Q: A tyrosine on a helix stands out at this site on an N-acetyltransferase from Pseudidiomarina taiwanensis. The target sequence is: MRNNMTLQLRTASVDDLEPLLQLEQSCFDSDQLGRVNLRYLLQSPTAHVRLIEQLTHDQFSVVGYSIGLTRANSKIWRIYSLAVAAQARGQGIAARLIEDSLIRAKQLGCQTVSLEVMTTNTAALALYRRFGFEVTDLLAQYYENGEDGYRMRLTLREPN

The binder is a nanobody, numbered sequentially rather than by an antibody scheme, and starts as: QVQLVESGGGLVQAGGSLRLSCAASRRDFAYWVMAWFRQAPGKEREFVAKISPSGGRTTYGDSVKGRFTISRDNAEYLVYLQMDSLKPEDTAVYYCAADPGPYGDADPEYYQYWGQGTQVTVSS

In silico complex, binder last:
Amino acid sequence: MRNNMTLQLRTASVDDLEPLLQLEQSCFDSDQLGRVNLRYLLQSPTAHVRLIEQLTHDQFSVVGYSIGLTRANSKIWRIYSLAVAAQARGQGIAARLIEDSLIRAKQLGCQTVSLEVMTTNTAALALYRRFGFEVTDLLAQYYENGEDGYRMRLTLREPN
Amino acid sequence: QVQLVESGGGLVQAGGSLRLSCAASRRDFAYWVMAWFRQAPGKEREFVAKISPSGGRTTYGDSVKGRFTISRDNAEYLVYLQMDSLKPEDTAVYYCAADPGPYGDADPEYYQYWGQGTQVTVSS
């Protein structure tokens, strides 16, 4: 029997703190975003925390999220964090979160979407390139674990 | 609400030293990346240094590497910038910046919070 899984995208609230923390901890292995920082971001008007829920065994569980950051003096939407649960990979969840970020960035009048990714994360690099992101900078030893990063950017087109 | 207040600026002769301090208003300071930037008149804001939440990793702009040292005291909610071997081209308003993520950046557009700045003037 093929499972018809229901995926729902929504804005996270502070009530989602615990499942988001579990995802952060399972997806990143360095000094990860902690409880205090994540709670702050969930309440910040300049942090846009979006999540995807999946129905499994009659319960929704959080299987992915993105954190977008904006600043008053900038036209940049920064995809600060994007994570997908290991058991939910291969369902296009990352792509849906990226699409959501691009739509919301346009709605807010941003001109650029920017992100950083480890130079060794070839899967993420390929995915971002399919959306039109291009590497603009090499960031030597950018991450706490000493790994290099790439900065990638996408210029948003003005709506007519 | 986060408030960052810089202090310790002033006039100093070339070759001298100065220590800047930045006081943060929140307990969760220890979970944030802290940075110093500077801006000379008519110039873009320039990255000076950043320090990880734990204090274990520091990064410096090329123009100050070897002369400046960033450090933090998480118990007192303070970040310092020790500036040695000062040059007239170090003259600028120095800003403390903070970001709730663990990585930080040299690009000032990525920092959430900023202090009001403190003036450093290096005379020849």

What surrounds that tyrosine?

A: Target Y40 sits among helical V36, N37 and L41. The site also takes in strands bearing R78, R151 and R153, and a loop with Y142 and Y143. All structures and outcomes here are computed and would need confirming by experiment.

Q: In CDR1, binder Y31 rests against target V36, and its backbone hydrogen-bonds to N37. Would Y31L make the binder better?

A: Probably not; it looks worse, and the start remains the parent. No reliable pose emerges, but leucine may cover V36 less well than a broad ring.

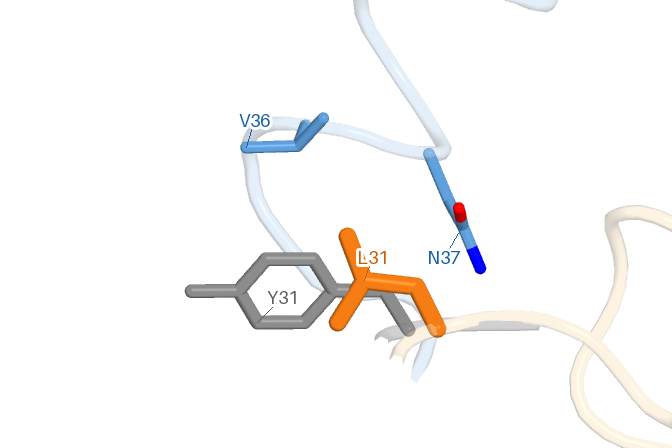
Y31L beside target V36 and N37, with the old side chain gray, the new one orange and target residues blue. Throughout, dashed lines are the polar contacts of just the one model drawn; the text counts only contacts that most of the models share.

Q: Does Y31H, at that same contact with target V36 and N37, improve or worsen binding?

A: It worsens predicted binding and is dropped. The pose is again uncertain; apparently a smaller, more polar ring cannot stand in for tyrosine either.

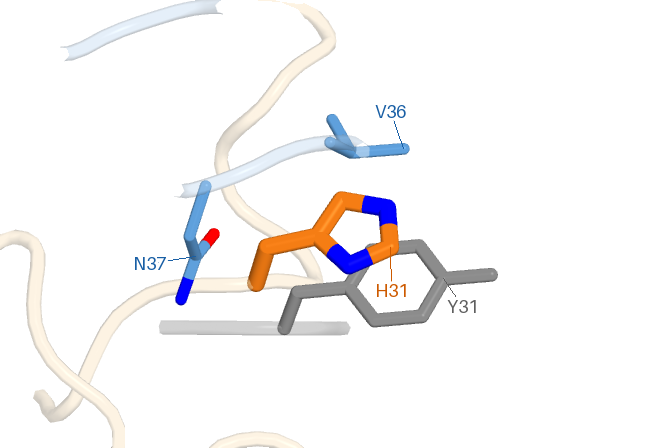
Y31H beside target V36 and N37.

Q: In CDR3, binder E109 touches and hydrogen-bonds to target S74. Does E109L give the target a stronger partner?

A: No, a far weaker one is predicted, so the parent stays. The binder cannot be placed with confidence, perhaps because this position needs a polar group that leucine lacks.

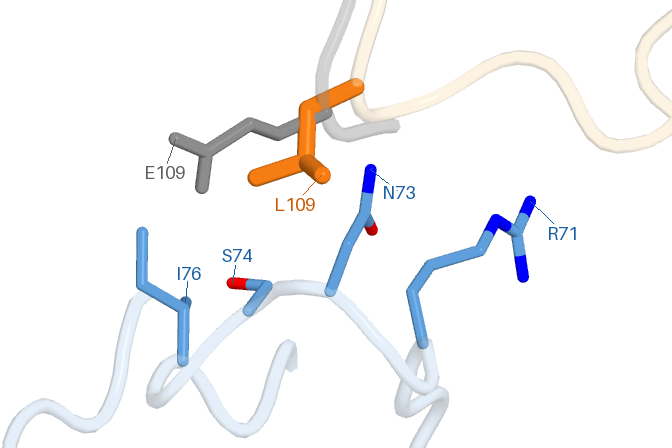
E109L with target R71, N73, S74 and I76.

Q: Binder Y111, in CDR3, only grazes target R71. Is Y111T expected to keep, gain or lose binding?

A: It is likely to gain a great deal, and becomes the parent. Threonine also just brushes R71, but the binder repositions. Binder V2 meets target Y40 through packing and a backbone hydrogen bond. Binder P100 leaves Y40 and switches its backbone bond from target N37 to Y80, while binder D99 loses its salt bridge to R71. Removing the bulky ring may permit a better overall fit.

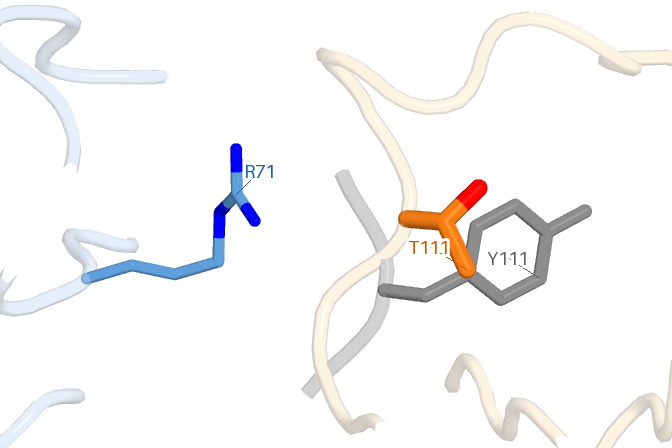
Y111T beside target R71.

Q: Binder P100 now lies against target Y80, T111 near R71, and Y113 against Y40. Do the CDR3 replacements P100S, T111N and Y113F together affect binding?

A: They seem to: predicted binding weakens sharply, and none is kept. There is no dependable pose. Losing proline might loosen the loop, but the effects cannot be separated.

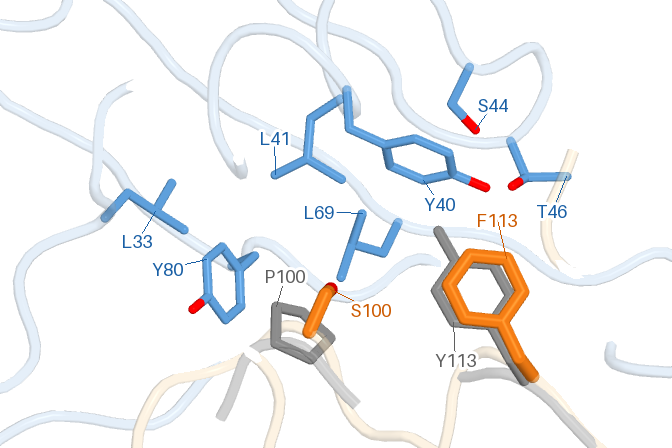
P100S and Y113F, laid onto the parent's pose, near target Y40, L41, L69 and Y80.

Q: Binder G56, in CDR2, has no lasting target contact. True or false: G56R changes binding very little.

A: True, as modelled, so the parent stays. Arginine finds no steady partner either, which probably explains it, although binder E109 picks up contact with target I76.

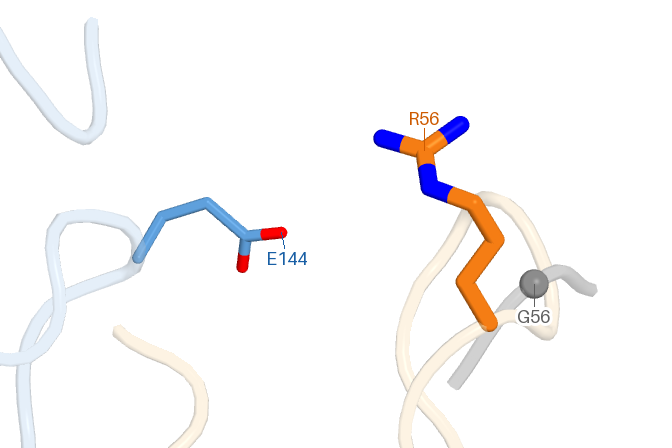
G56R near target E144.

Q: Binder Y31 meets target V36 and N37; in CDR3, D107 skims target R151 and Y113 leans on Y40. Would Y31F, D107E and Y113M make the binder better?

A: Probably not; the combination looks far worse and is discarded. It removes both tyrosine hydroxyls and lengthens an acid, but with no trustworthy pose, the cause stays open.

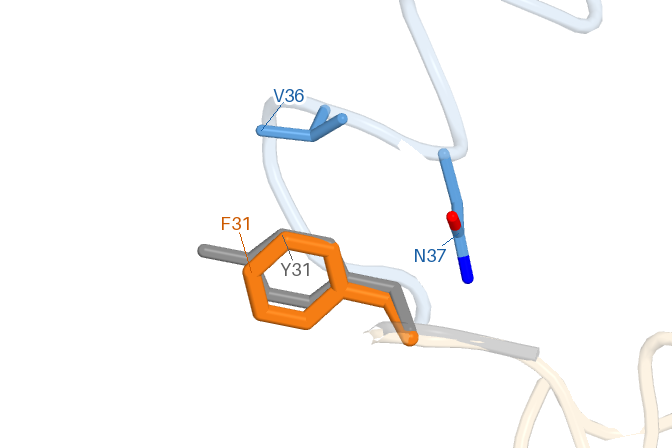
Y31F, laid onto the parent's pose, beside target V36 and N37.

Q: Binder E109 now hydrogen-bonds through its backbone to target R71. Does E109H improve or worsen binding?

A: It is predicted to worsen it, so glutamate stays. That bond survives, and binder R57 and T111 gain bonds to target E144 and R71, but binder V2 loses its bond to Y40. Considering E109L too, an acid may best suit this arginine-rich surface.

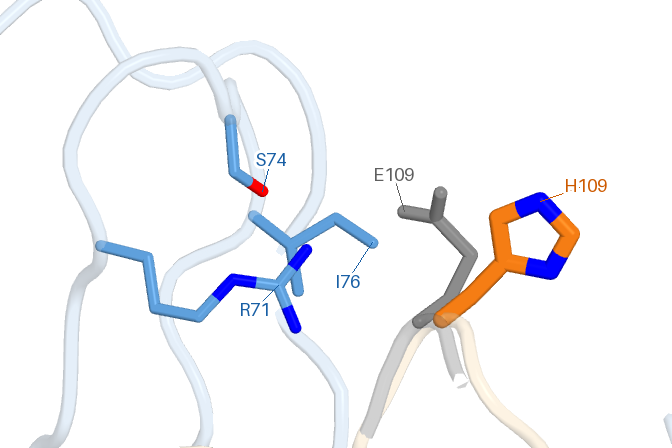
E109H with target R71, S74 and I76.

Q: Binder Q112, in CDR3, contacts target L69 and hydrogen-bonds to the backbone of T70. Does Q112W make a stronger partner?

A: No, a much weaker one by prediction, and it is not kept. No clear pose forms. Tryptophan is plausibly too bulky to reproduce the slender amide's bond.

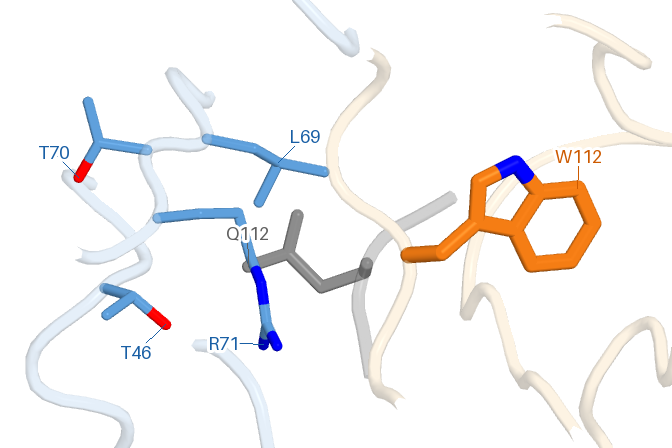
Q112W with target T46, L69, T70 and R71.

Q: Binder D105, in CDR3, touches target Y142 and forms a salt bridge with R151, yet lies near the similarly charged E116. Should D105R keep, gain or lose binding?

A: It is likely to lose heavily, so aspartate stays. Arginine lies against target Y142 and Y143, but the bridge goes and the binder shifts. Despite new salt bridges elsewhere, binder V2 and Y31 lose their backbone bonds to the helix. Attraction to the target's arginines probably outweighs repulsion from E116.

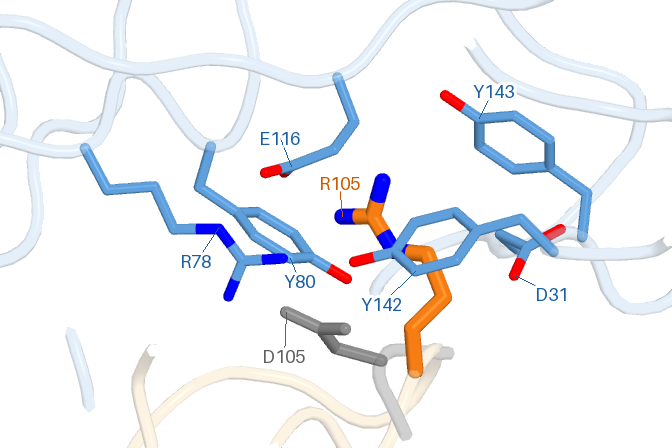
D105R, with the parent laid onto the new pose, near target R78, E116, Y142 and Y143.

Q: Binder W32, in CDR1, presses on target N37 and Y40. In CDR3, Y103 scarcely reaches target D31 and Y142, and binder A106 has no stable contact. Do W32F, Y103P and A106E affect binding?

A: They seem to: predicted binding improves greatly, and this variant becomes the parent. F32 retains target Y40, P103 settles against Y142 and Y143, and E106 has no steady partner. Binder P100 returns to target N37, Y40 and L41, giving up its Y80 bond. Proline may shape the loop while the smaller F32 makes room, but no replacement can be credited alone.

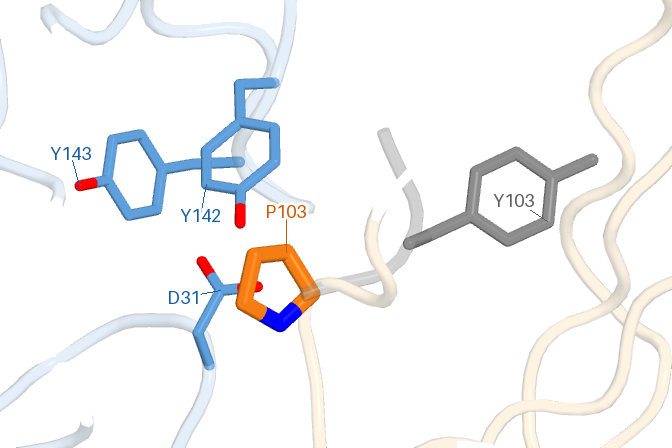
Y103P with target D31, Y142 and Y143.

Q: Binder F29, in CDR1, makes no persistent target contact. True or false: F29A changes binding very little.

A: False; computed binding improves, and F29A is carried forward. Alanine makes no steady contact either, but binder D28 reaches target Y40, and binder V2 trades packing there for a backbone hydrogen bond. The benefit may come indirectly, from CDR1 settling differently.

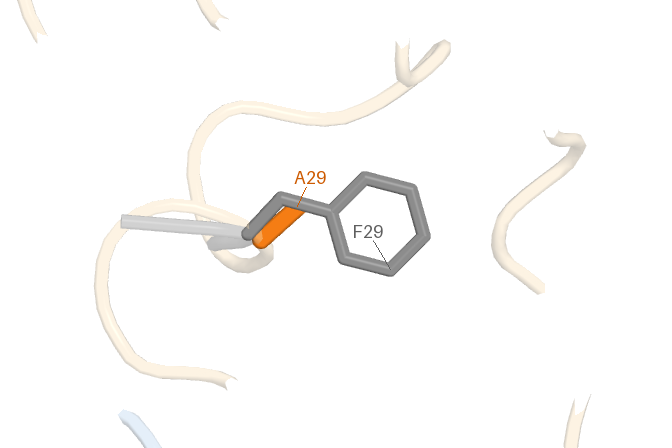
F29A, with no target residue close enough to draw.

Q: Binder D28, in CDR1, now sits against target V36 and Y40. Would D28N make the binder better?

A: Probably not; it looks far worse, so the parent stays. The pose becomes unreliable. Asparagine is similar in size, which points to charge, though the contacts show no salt bridge to explain it.

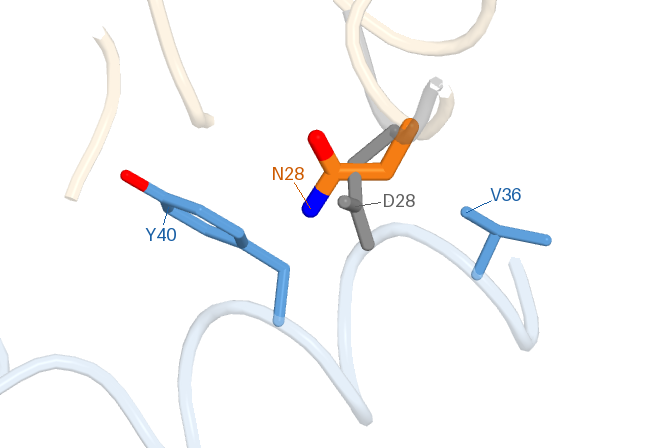
D28N, laid onto the parent's pose, beside target V36 and Y40.

Q: Binder Y31 touches target V36, and P100 touches Y40, L41 and L69; both backbones bond to target N37. Binder G101 bonds to target Y80. Do Y31L, P100F and G101P improve or worsen binding?

A: They worsen it greatly in the prediction and are dropped. L31 contacts target V36 and Y40, F100 lies along the helix and bonds to R71, and P101 meets L41, L69 and Y80. Their backbone bonds to N37 and Y80 vanish, however, and hydrophobic packing may not compensate. Y31L alone is unfavorable on the starting design, but its share here is unknown.

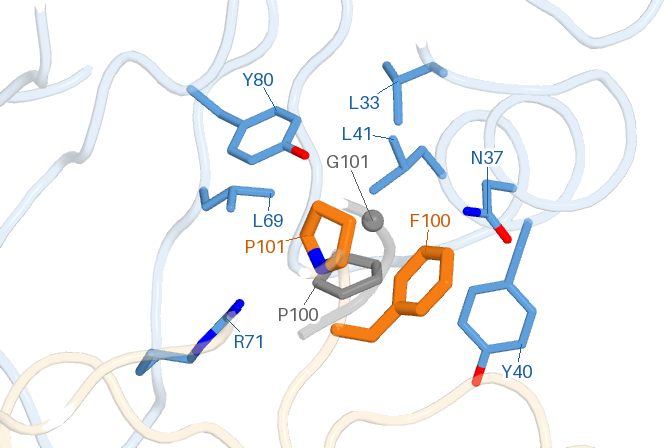
P100F and G101P among target N37, Y40, L41, L69, R71 and Y80.

Q: Binder Y110, in CDR3, rests on target I76 and R151, hydrogen-bonding to R153 and, through its backbone, to R78. Does Y110Q make a stronger partner?

A: No, a far weaker one is expected, so tyrosine stays. Glutamine keeps the R78 and R151 contacts and bonds to target S114, but loses I76 and R153. The ring probably covers this surface better than a flexible amide.

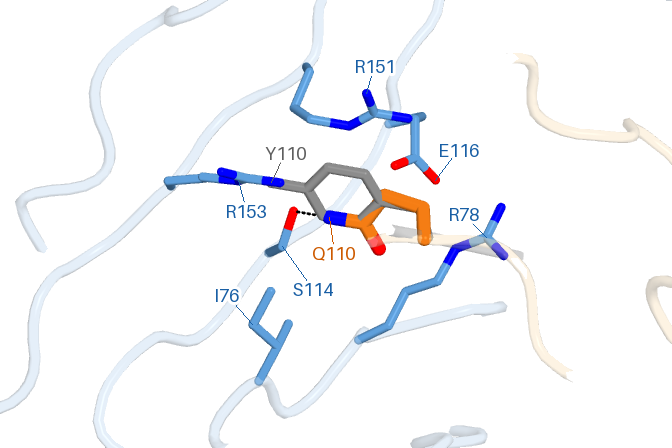
Y110Q with target I76, R78, S114, R151 and R153.

Q: Which design comes out best overall?

A: The one carrying F29A, W32F, Y103P, A106E and Y111T, predicted to bind far better than the start, with a confidently modelled interface. Its sequence is: QVQLVESGGGLVQAGGSLRLSCAASRRDAAYFVMAWFRQAPGKEREFVAKISPSGGRTTYGDSVKGRFTISRDNAEYLVYLQMDSLKPEDTAVYYCAADPGPPGDEDPEYTQYWGQGTQVTVSS

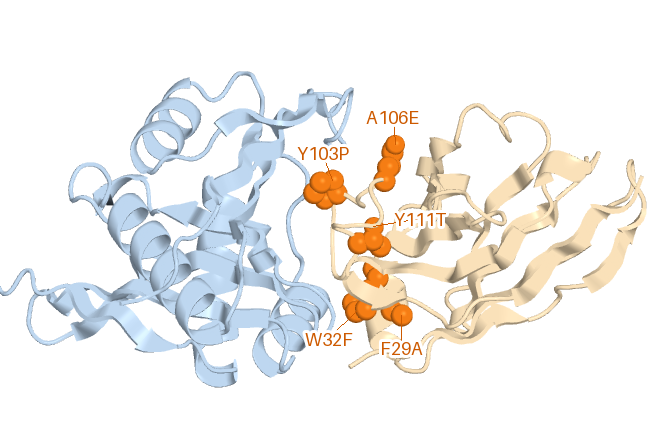
The final complex, with the target pale blue, the binder pale orange and side chains that differ from the start as orange spheres.

Q: What does this target want from a binder?

A: The predictions favor surrounding target V36 and Y40 with binder D28, Y31, F32, P100 and Y113, while the backbone around P100 and G101 bonds to target N37 and Y80. Facing the target's arginines, they favor acids at binder 105 and 109 and tyrosine at 110. Glutamine at 112 suits the backbone of target T70.

They also favor smaller side chains at binder 29 and 111, which hardly contact the target. Proline at 103 fits against target Y142 and Y143, though its support comes only together with F32 and E106.

They disfavor leucine or histidine at binder 31, removing the acids at 28, 105 or 109, giving up the ring at 110, and putting tryptophan at 112. Extra hydrophobic contact also looks a poor trade when it costs backbone hydrogen bonds.